Designing a minibinder against a YdhG-like protein

A tyrosine on a loop, offering a broad aromatic face, is the landmark of this binding site. Nearby lie a patch of strands and loops bearing polar and positively charged side chains. The target is a YdhG-like domain-containing protein from Actinomycetes, and the binder is a helical miniprotein of 92 residues.

Target sequence: MTEVTEYVASLTGPERDLVARLLDRARALVPGVEEGTSYGMAAFRHRGRPLVAVAVGSRGCTAYPFSSDVTAAVLATPDGFDATKGGIRFTADHPLPDAAFDALVAGRRAEIDAALDRVRG

Starting binder: SLKKILASAKMVIVDLALFLEPGEEPTEEQIKEVYNAFRKFVGDKLEEYTSYEEAKEYLIKLMKAKDDAEEFMKIMDEFLKLLRERIIKVKQ

This is the structural model for those sequences.
């Protein structure tokens, strides 16, 4: 499955390199992450759950952790970034800092792990 | 570009899907907010591409299908294709 890889290859302009770099960070943070589709978007998946997507629109990029709680937790230390209900907006000129993106990924992974591990024990 | 416009429309729909609880129906106000957000991306000719009632029908179907990834994607692709085709036609 190569949905995320193919999505990045389809991008043009300054967003491609930024989005590729962030998604490579997600691969490094979550070894064994799978590529797939979530909510009709190319997305990384962890243990069968949506982990993170980074999508490009007409007004910039959005990083989606597929969790409003994770989004809100990262924005509790705001650096002038807008949020949607499900993600954090940024642009190539004002990129999401690596630490903030890493926090989105780590927070969502922890959320998935806690939910699945709670069922087991 | 048209690709980015359609991606933005998708992103607004996904935002609503992520906000609603499982099984929660969107309110009329939420549907209006999404439709008006489409105007930011497609401009003043929005009603030529999709009426409010048509978009509302798609949004309701999408929110009902949000826990079924295959069905959600099918409905989303159908709606975005309809928008794409009509935007292209009007520009010609």
């Amino acid at each position: 499955m190569t949905e995320v890889t193919e999505y990045v290859a389809s991008l043009t302009g300054p967003e491609r390199d930024l989005v590729a770099r962030l998604l490579d960070r997600a691969r490094a943070l979550v070894p064994g992450v799978e590529e797939g589709t979530s909510y009709g978007m190319a997305a990384f998946r962890h243990r069968g759950r949506p982990l993170v997507a980074v999508a490009v629109g007409s007004r910039g990029c959005t990083a989606y952790p597929f969790s409003s709680d994770v989004t809100a937790a990262v924005l509790a230390t705001p650096d002038g970034f807008d949020a949607t209900k499900g993600g954090i907006r940024f642009t190539a000129d004002h990129p999401l800092p690596d630490a903030a993106f890493d926090a989105l990924v780590a927070g969502r992974r922890a959320e998935i792990d806690a939910a699945l591990d709670r069922v087991r024990g | 570009s048209l690709k980015k416009i359609l991606a933005s429309a998708k992103m607004v729909i996904v935002d609503l899907a992520l906000f609603l609880e499982p099984g929660e129906e969107p309110t009329e106000e939420q549907i209006k907010e999404v439709y008006n957000a489409f105007r930011k991306f497609v401009g003043d000719k929005l009603e030529e591409y999709t009426s409010y009632e048509e978009a509302k029908e798609y949004l309701i179907k999408l929110m009902k299908a949000k826990d079924d990834a295959e069905e959600f994607m099918k409905i989303m692709d159908e709606f975005l294709k309809l928008l794409r085709e009509r935007i292209i036609k009007v520009k010609q």

Every structure here, and the effect of every mutation, is inferred from computational predictions rather than measured.

The binder lays helix 1 across the site, reaching that tyrosine, the target's Y39, with helices 2 and 4 alongside. Each mutant is built from and compared with the parent sequence, meaning the best design so far. Mutations are always in the binder.

Problem. M11, on helix 1, rests against the target's strand residues A55 and Y64. What does M11I do?

Solution. It is predicted to weaken binding, and the binder can no longer be placed reliably. Isoleucine is also hydrophobic, so shape is the likely issue: a short, branched side chain may not reach where flexible methionine does. M11 stays.

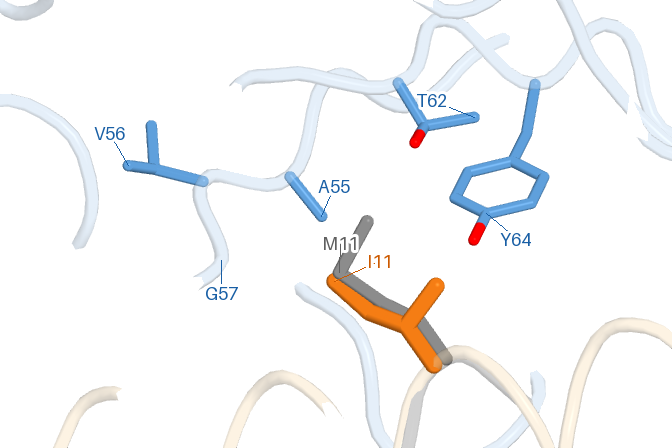
M11I beside target A55, T62 and Y64, with the old side chain gray, the new one orange and target residues blue. Here and below, any dashes link polar atoms that lie close in one sampled model; the discussion ignores those that don't recur across predictions.

Problem. Farther along helix 1, F19 lies against the target's K85. What happens when F19S removes the ring?

Solution. The mutant outperforms in silico and becomes the parent sequence. S19 still touches K85, which suggests that a small polar residue is enough beside this charged loop.

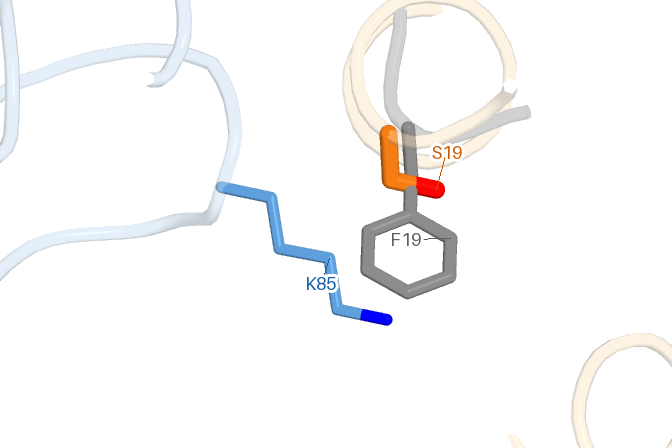
F19S beside target K85.

Problem. M11 now contacts the target's A55, T62 and Y64. How does M11E, with a similarly long side chain, fare?

Solution. It underperforms by a wide margin in silico and is dropped. No dependable pose emerges, but burying a carboxylate against a largely nonpolar patch would probably be costly.

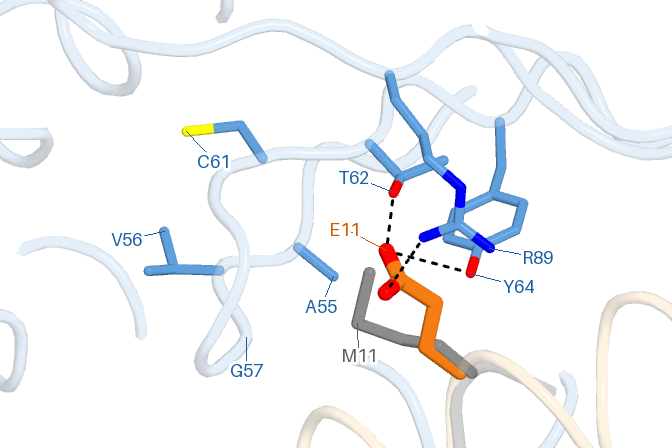
M11E with target A55, T62, Y64 and R89.

Problem. D15, on helix 1, sits against the target's T84 and hydrogen-bonds to it. What follows from D15L?

Solution. Binding is predicted to weaken greatly, so D15 remains. The binder's placement is uncertain, but leucine cannot make that hydrogen bond and presumably suits a hydroxyl neighbour poorly.

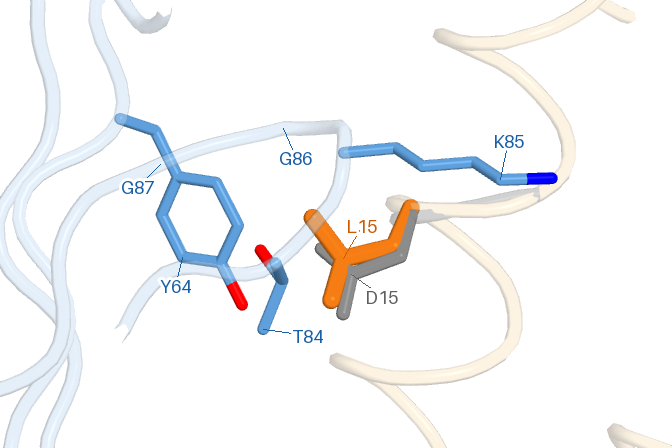
D15L, laid onto the earlier design's pose, near target Y64, T84, K85 and G86.

Problem. L18, on helix 1, nestles among the target's Y39, F66 and G86. What does adding a ring through L18F do?

Solution. It underperforms in silico, and leucine is retained. F18 meets the same partners, so the contacts alone do not explain the result; the space may fit leucine better than a rigid ring.

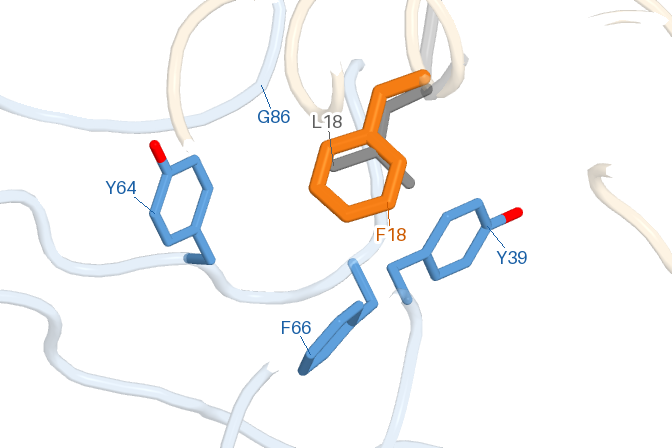
L18F among target Y39, Y64, F66 and G86.

Problem. A37, on helix 2, has no consistent contact with the target. Does A37E matter?

Solution. It is predicted to strengthen binding and is carried forward. E37 has no stable partner in this model either, leaving the gain unexplained by contacts. Longer-range attraction to the target's R59 is one possibility.

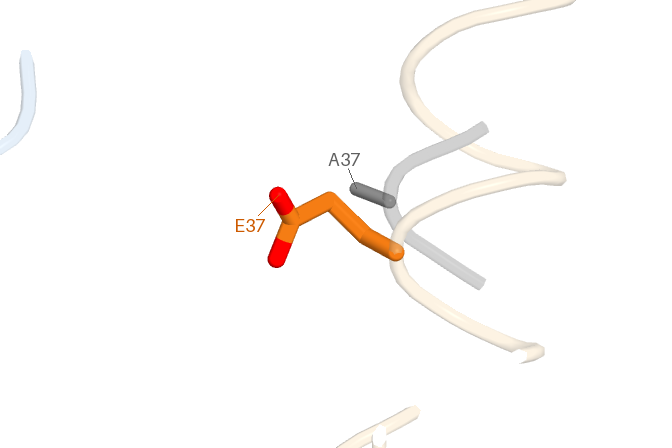
A37E, with no target residue close enough to be drawn.

Problem. In the new parent sequence, M11 touches target A55 and V56, D15 bonds to target T84, and L18 meets target Y39, Y64, F66 and G86. What do M11R, D15V and L18F do together?

Solution. Predicted binding weakens sharply, with no trustworthy pose, and all three are discarded. A buried charge, a missing hydrogen bond and extra bulk could each contribute. Only L18F has been tried alone, and it also underperforms in silico there.

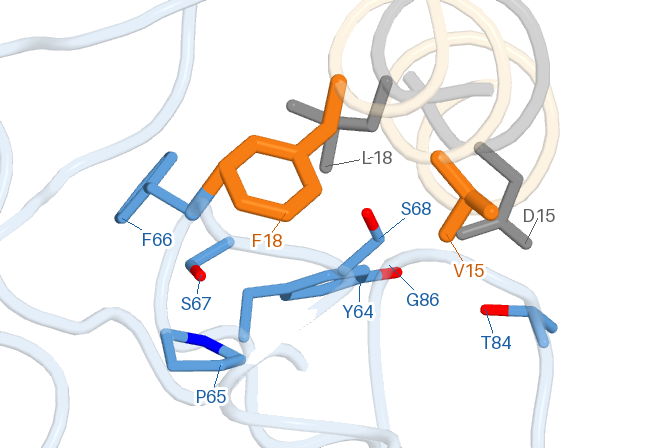
L18F and D15V near target Y64, F66, T84 and G86.

Problem. S8, on helix 1, hydrogen-bonds to both the backbone and the side chain of the target's S58. What about another polar residue, through S8Q?

Solution. This mutant greatly underperforms in silico, and S8 stays. Its position on the target is unresolved, but glutamine probably overshoots the short distance that serine spans.

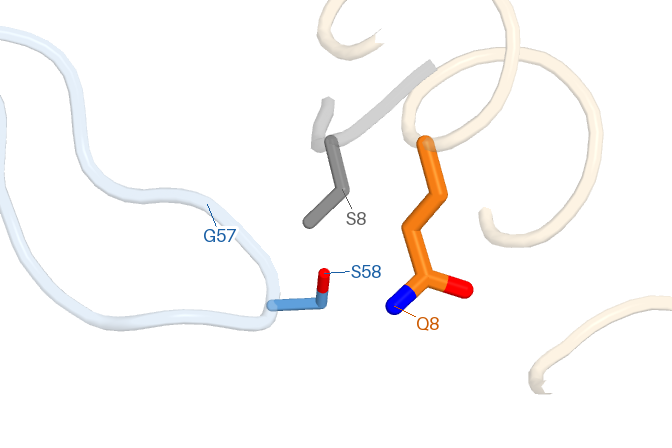
S8Q beside target G57 and S58.

Problem. Return to L18, surrounded by the target's Y39, Y64, F66 and G86. What is the effect of L18R?

Solution. It is predicted to weaken binding severely and is set aside, with no convincing complex to inspect. Arginine can stack on aromatic rings, but here that seems not to repay the cost of stripping water from its charge.

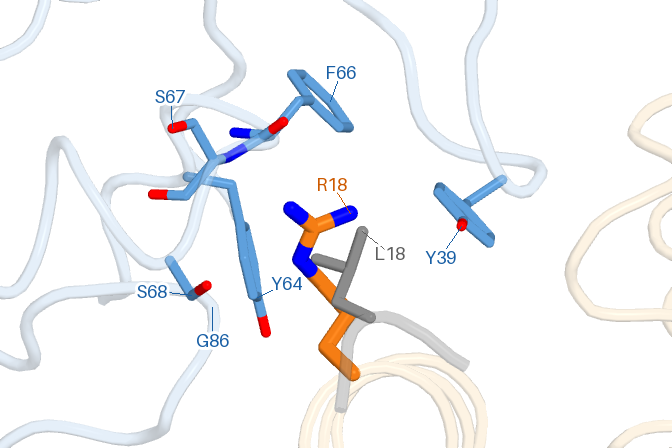
L18R with target Y39, Y64, F66 and G86.

Problem. F41, on helix 2, lay against the target's R59 at the start and now just grazes its S58. What does F41D change?

Solution. It outperforms in silico and joins the parent sequence. D41 hydrogen-bonds to S58 and forms a salt bridge with R59, so a loosely engaged ring apparently gives way to useful contact with this loop. Elsewhere, binder M11 and K40 gain contact with target Y64 and R59 respectively, while binder K4 loses a backbone hydrogen bond to S58.

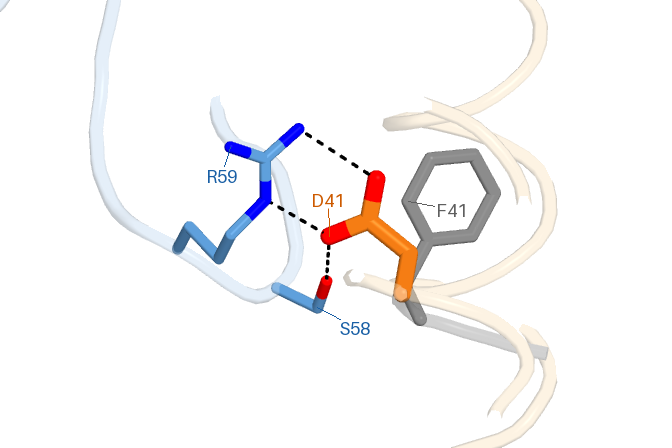
F41D beside target S58 and R59.

Problem. On helix 1, K3 brushes target S10, S8 bonds to target S58, and M11 covers target A55, V56, G57 and Y64. How do K3T, S8N and M11Q fare together?

Solution. They underperform heavily in silico, give no reliable pose and are not kept. Earlier single mutants make positions 8 and 11 the likely causes, though this mutant cannot separate the effects.

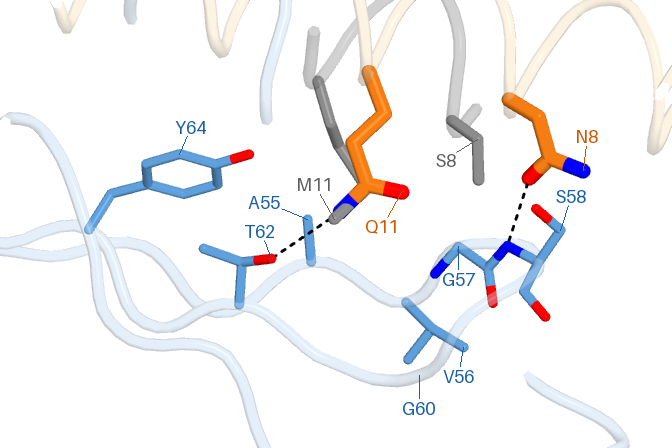
M11Q and S8N near target A55, V56, S58 and Y64.

Problem. S8 and M11 have those same partners, and binder E37 now forms a salt bridge with the target's R59. What comes of S8D, M11L and E37K?

Solution. Binding is predicted to weaken greatly, and the parent sequence stands. D8 keeps the bonds to S58, but L11 reaches only A55 and Y64, and K37 loses the bridge. Binder K4 also lets go of target E15 and G57, and binder D15 loses its hydrogen bond to target T84. The helix may have shifted, though no single mutation can be blamed.

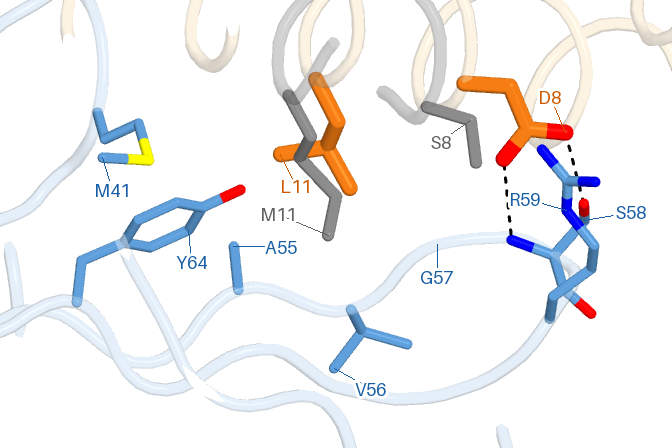
M11L and S8D near target A55, S58, R59 and Y64.

Problem. K3 lightly touches target S10, S19 meets target K85, and F72, on helix 4, leans on target Y39. What do K3Q, S19Y and F72I do?

Solution. The mutant falls far behind in silico, lacks a well-defined pose and is dropped. Restoring a ring at 19 may undo the benefit of serine, and removing one at 72 may leave Y39 less covered, but neither is tested alone.

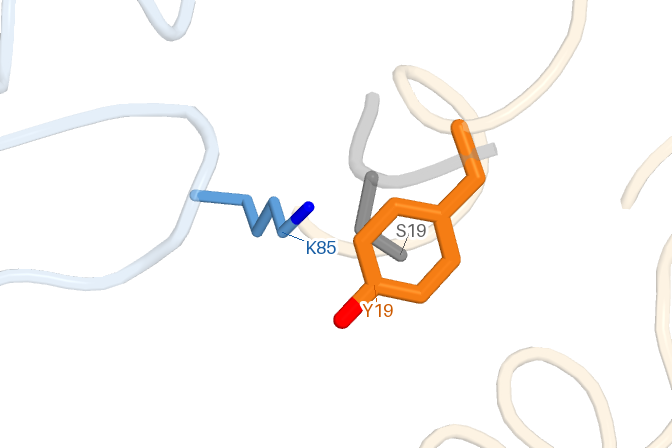
S19Y beside target K85.

Problem. K4, on helix 1, pairs with the target's E15, lies along its G57 and S58, and shows a backbone hydrogen bond to S58 in this comparison. D41 engages target S58 and R59, while M73, on helix 4, touches target G40. What happens with K4Y, D41I and M73K?

Solution. The combination is predicted to strengthen binding, and all three are carried forward. Y4 keeps the G57 and S58 contacts, adds target L11 and V56, and hydrogen-bonds to the backbone of target T12. I41 rests on R59, K73 has no lasting partner, and binder K40 no longer sits close to the like-charged R59. The tyrosine's wider contact plausibly offsets the lost salt bridges, but the credit belongs to the set.

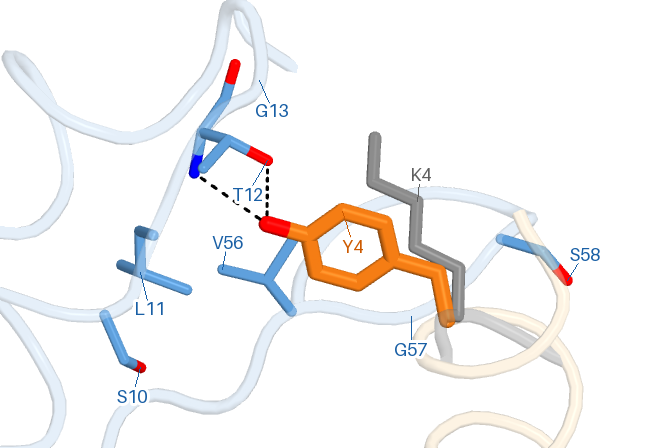
K4Y with target L11, T12, V56, G57 and S58.

Problem. Y4 now spans the target's T12 and S58 loops, S19 touches its K85, and I41 its R59. How do Y4W, S19E and I41T compare?

Solution. They greatly underperform in silico and are discarded. W4 retains contact with target V56, G57 and S58 but loses L11 and the hydrogen bonds. E19 touches K85 without a salt bridge, and T41 leaves R59 and merely skims S58. These losses probably add up.

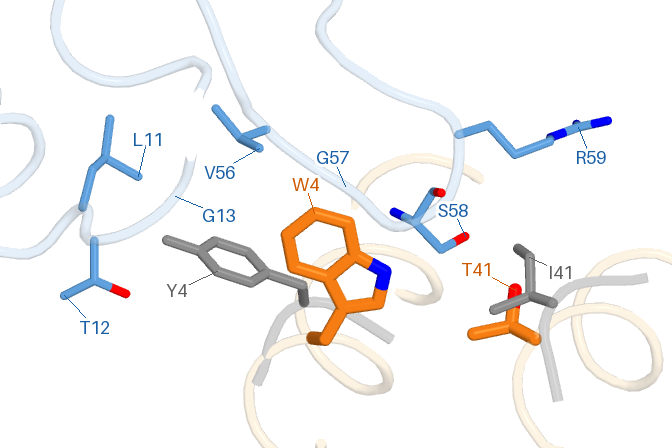
Y4W and I41T near target L11, T12, S58 and R59.

Problem. A7, on helix 1, makes only glancing contact with the target's V56 and G57. What does the longer side chain of A7Q bring?

Solution. It is predicted to weaken binding, so alanine stays. Q7 extends toward target Y7 and A55 as well, but every contact remains faint. It may carry a polar amide into the interface without finding it a partner.

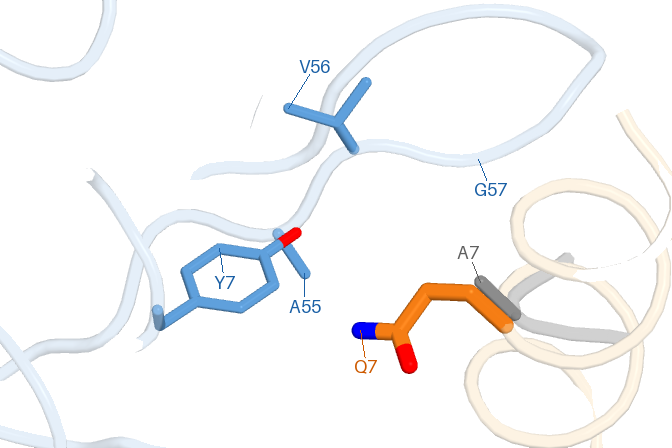
A7Q near target Y7, A55, V56 and G57.

Problem. V14, on helix 1, sits against the target's Y39 and M41. What is the outcome of V14F?

Solution. Predicted binding weakens sharply, and valine remains. F14 has the same neighbours, but binder Y4 loses target L11 and binder I41 loses target R59. The larger ring may lever the binder away from those distant contacts.

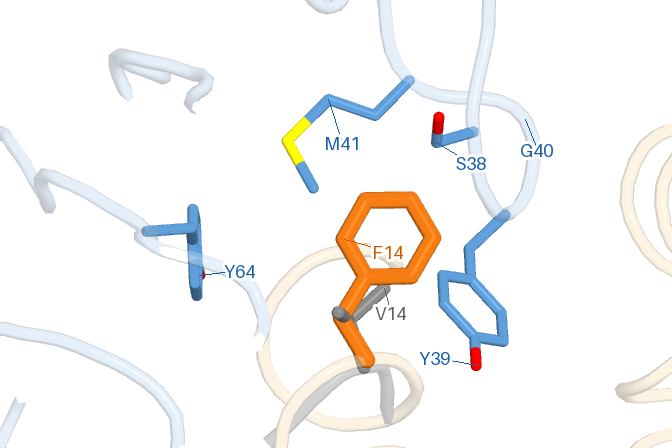
V14F beside target Y39, G40, M41 and Y64.

Problem. D15 still hydrogen-bonds to the target's T84. How does D15S fare?

Solution. It underperforms in silico and is not adopted. S15 touches T84 without the hydrogen bond. Binder M11 gains contacts with target V56, G57 and Y64, but binder Y4 and I41 part from target L11 and R59. Together with D15L, this suggests that aspartate's reach and bonding matter.

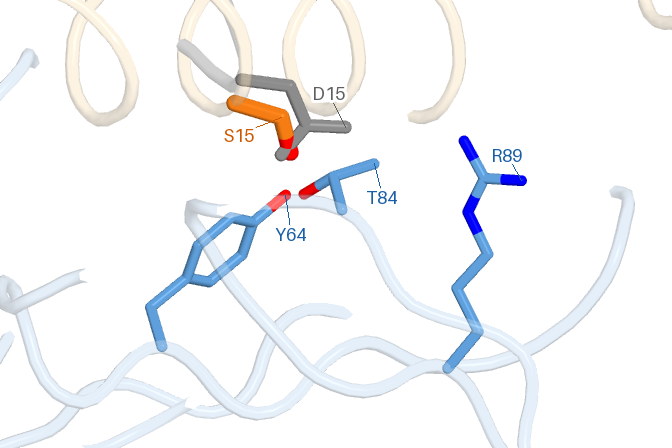
D15S with target Y64, T84 and R89.

Problem. V12, on helix 1, only just reaches the target's R59. What does V12E do?

Solution. Predicted binding is essentially unchanged, and the parent sequence keeps valine. E12 forms salt bridges with target R59 and R89, but their benefit may be cancelled by the cost of desolvating and immobilizing the charged side chains.

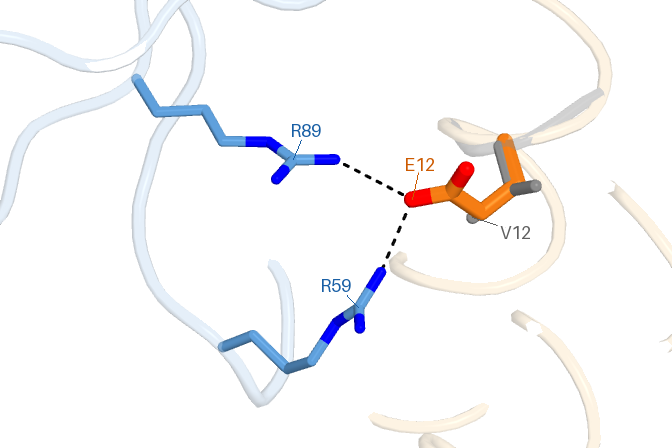
V12E near target R59 and R89.

The best design overall carries K4Y, F19S, A37E, F41I and M73K. It far outperforms the start in silico, and its interface is predicted with confidence.

Final binder: SLKYILASAKMVIVDLALSLEPGEEPTEEQIKEVYNEFRKIVGDKLEEYTSYEEAKEYLIKLMKAKDDAEEFKKIMDEFLKLLRERIIKVKQ

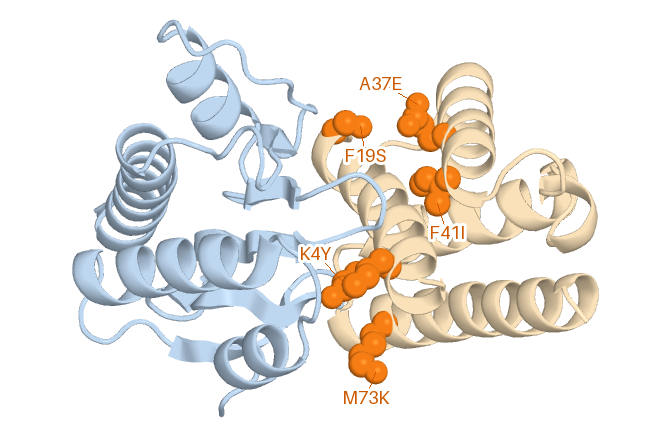
The whole final complex, with the target pale blue, the binder pale orange and side chains that differ from the start as orange spheres.

What, then, does this target want? The predictions favor an interface carried by binder helix 1, with closely fitted hydrophobic residues: methionine at 11 over the target's strands near A55, valine at 14 against its Y39 and M41, and leucine at 18 among its Y39, Y64 and F66. Binder F72 also covers Y39. Around this core they favor serine at 8 for target S58 and aspartate at 15 for target T84.

Toward the edges, they favor alanine at 7, serine at 19 and glutamate at 37, near target R59. Tyrosine at 4 links two target loops, although its support comes only from combined mutations. Position 41 appears able to meet R59 with either aspartate or isoleucine.

The predictions argue against charge at 11 or 18, isoleucine at 11, aromatic bulk at 14 or 18, long side chains at 7 or 8, and giving up the hydrogen bond at 15. Extra salt bridges, as at position 12, bring no automatic gain in predicted binding.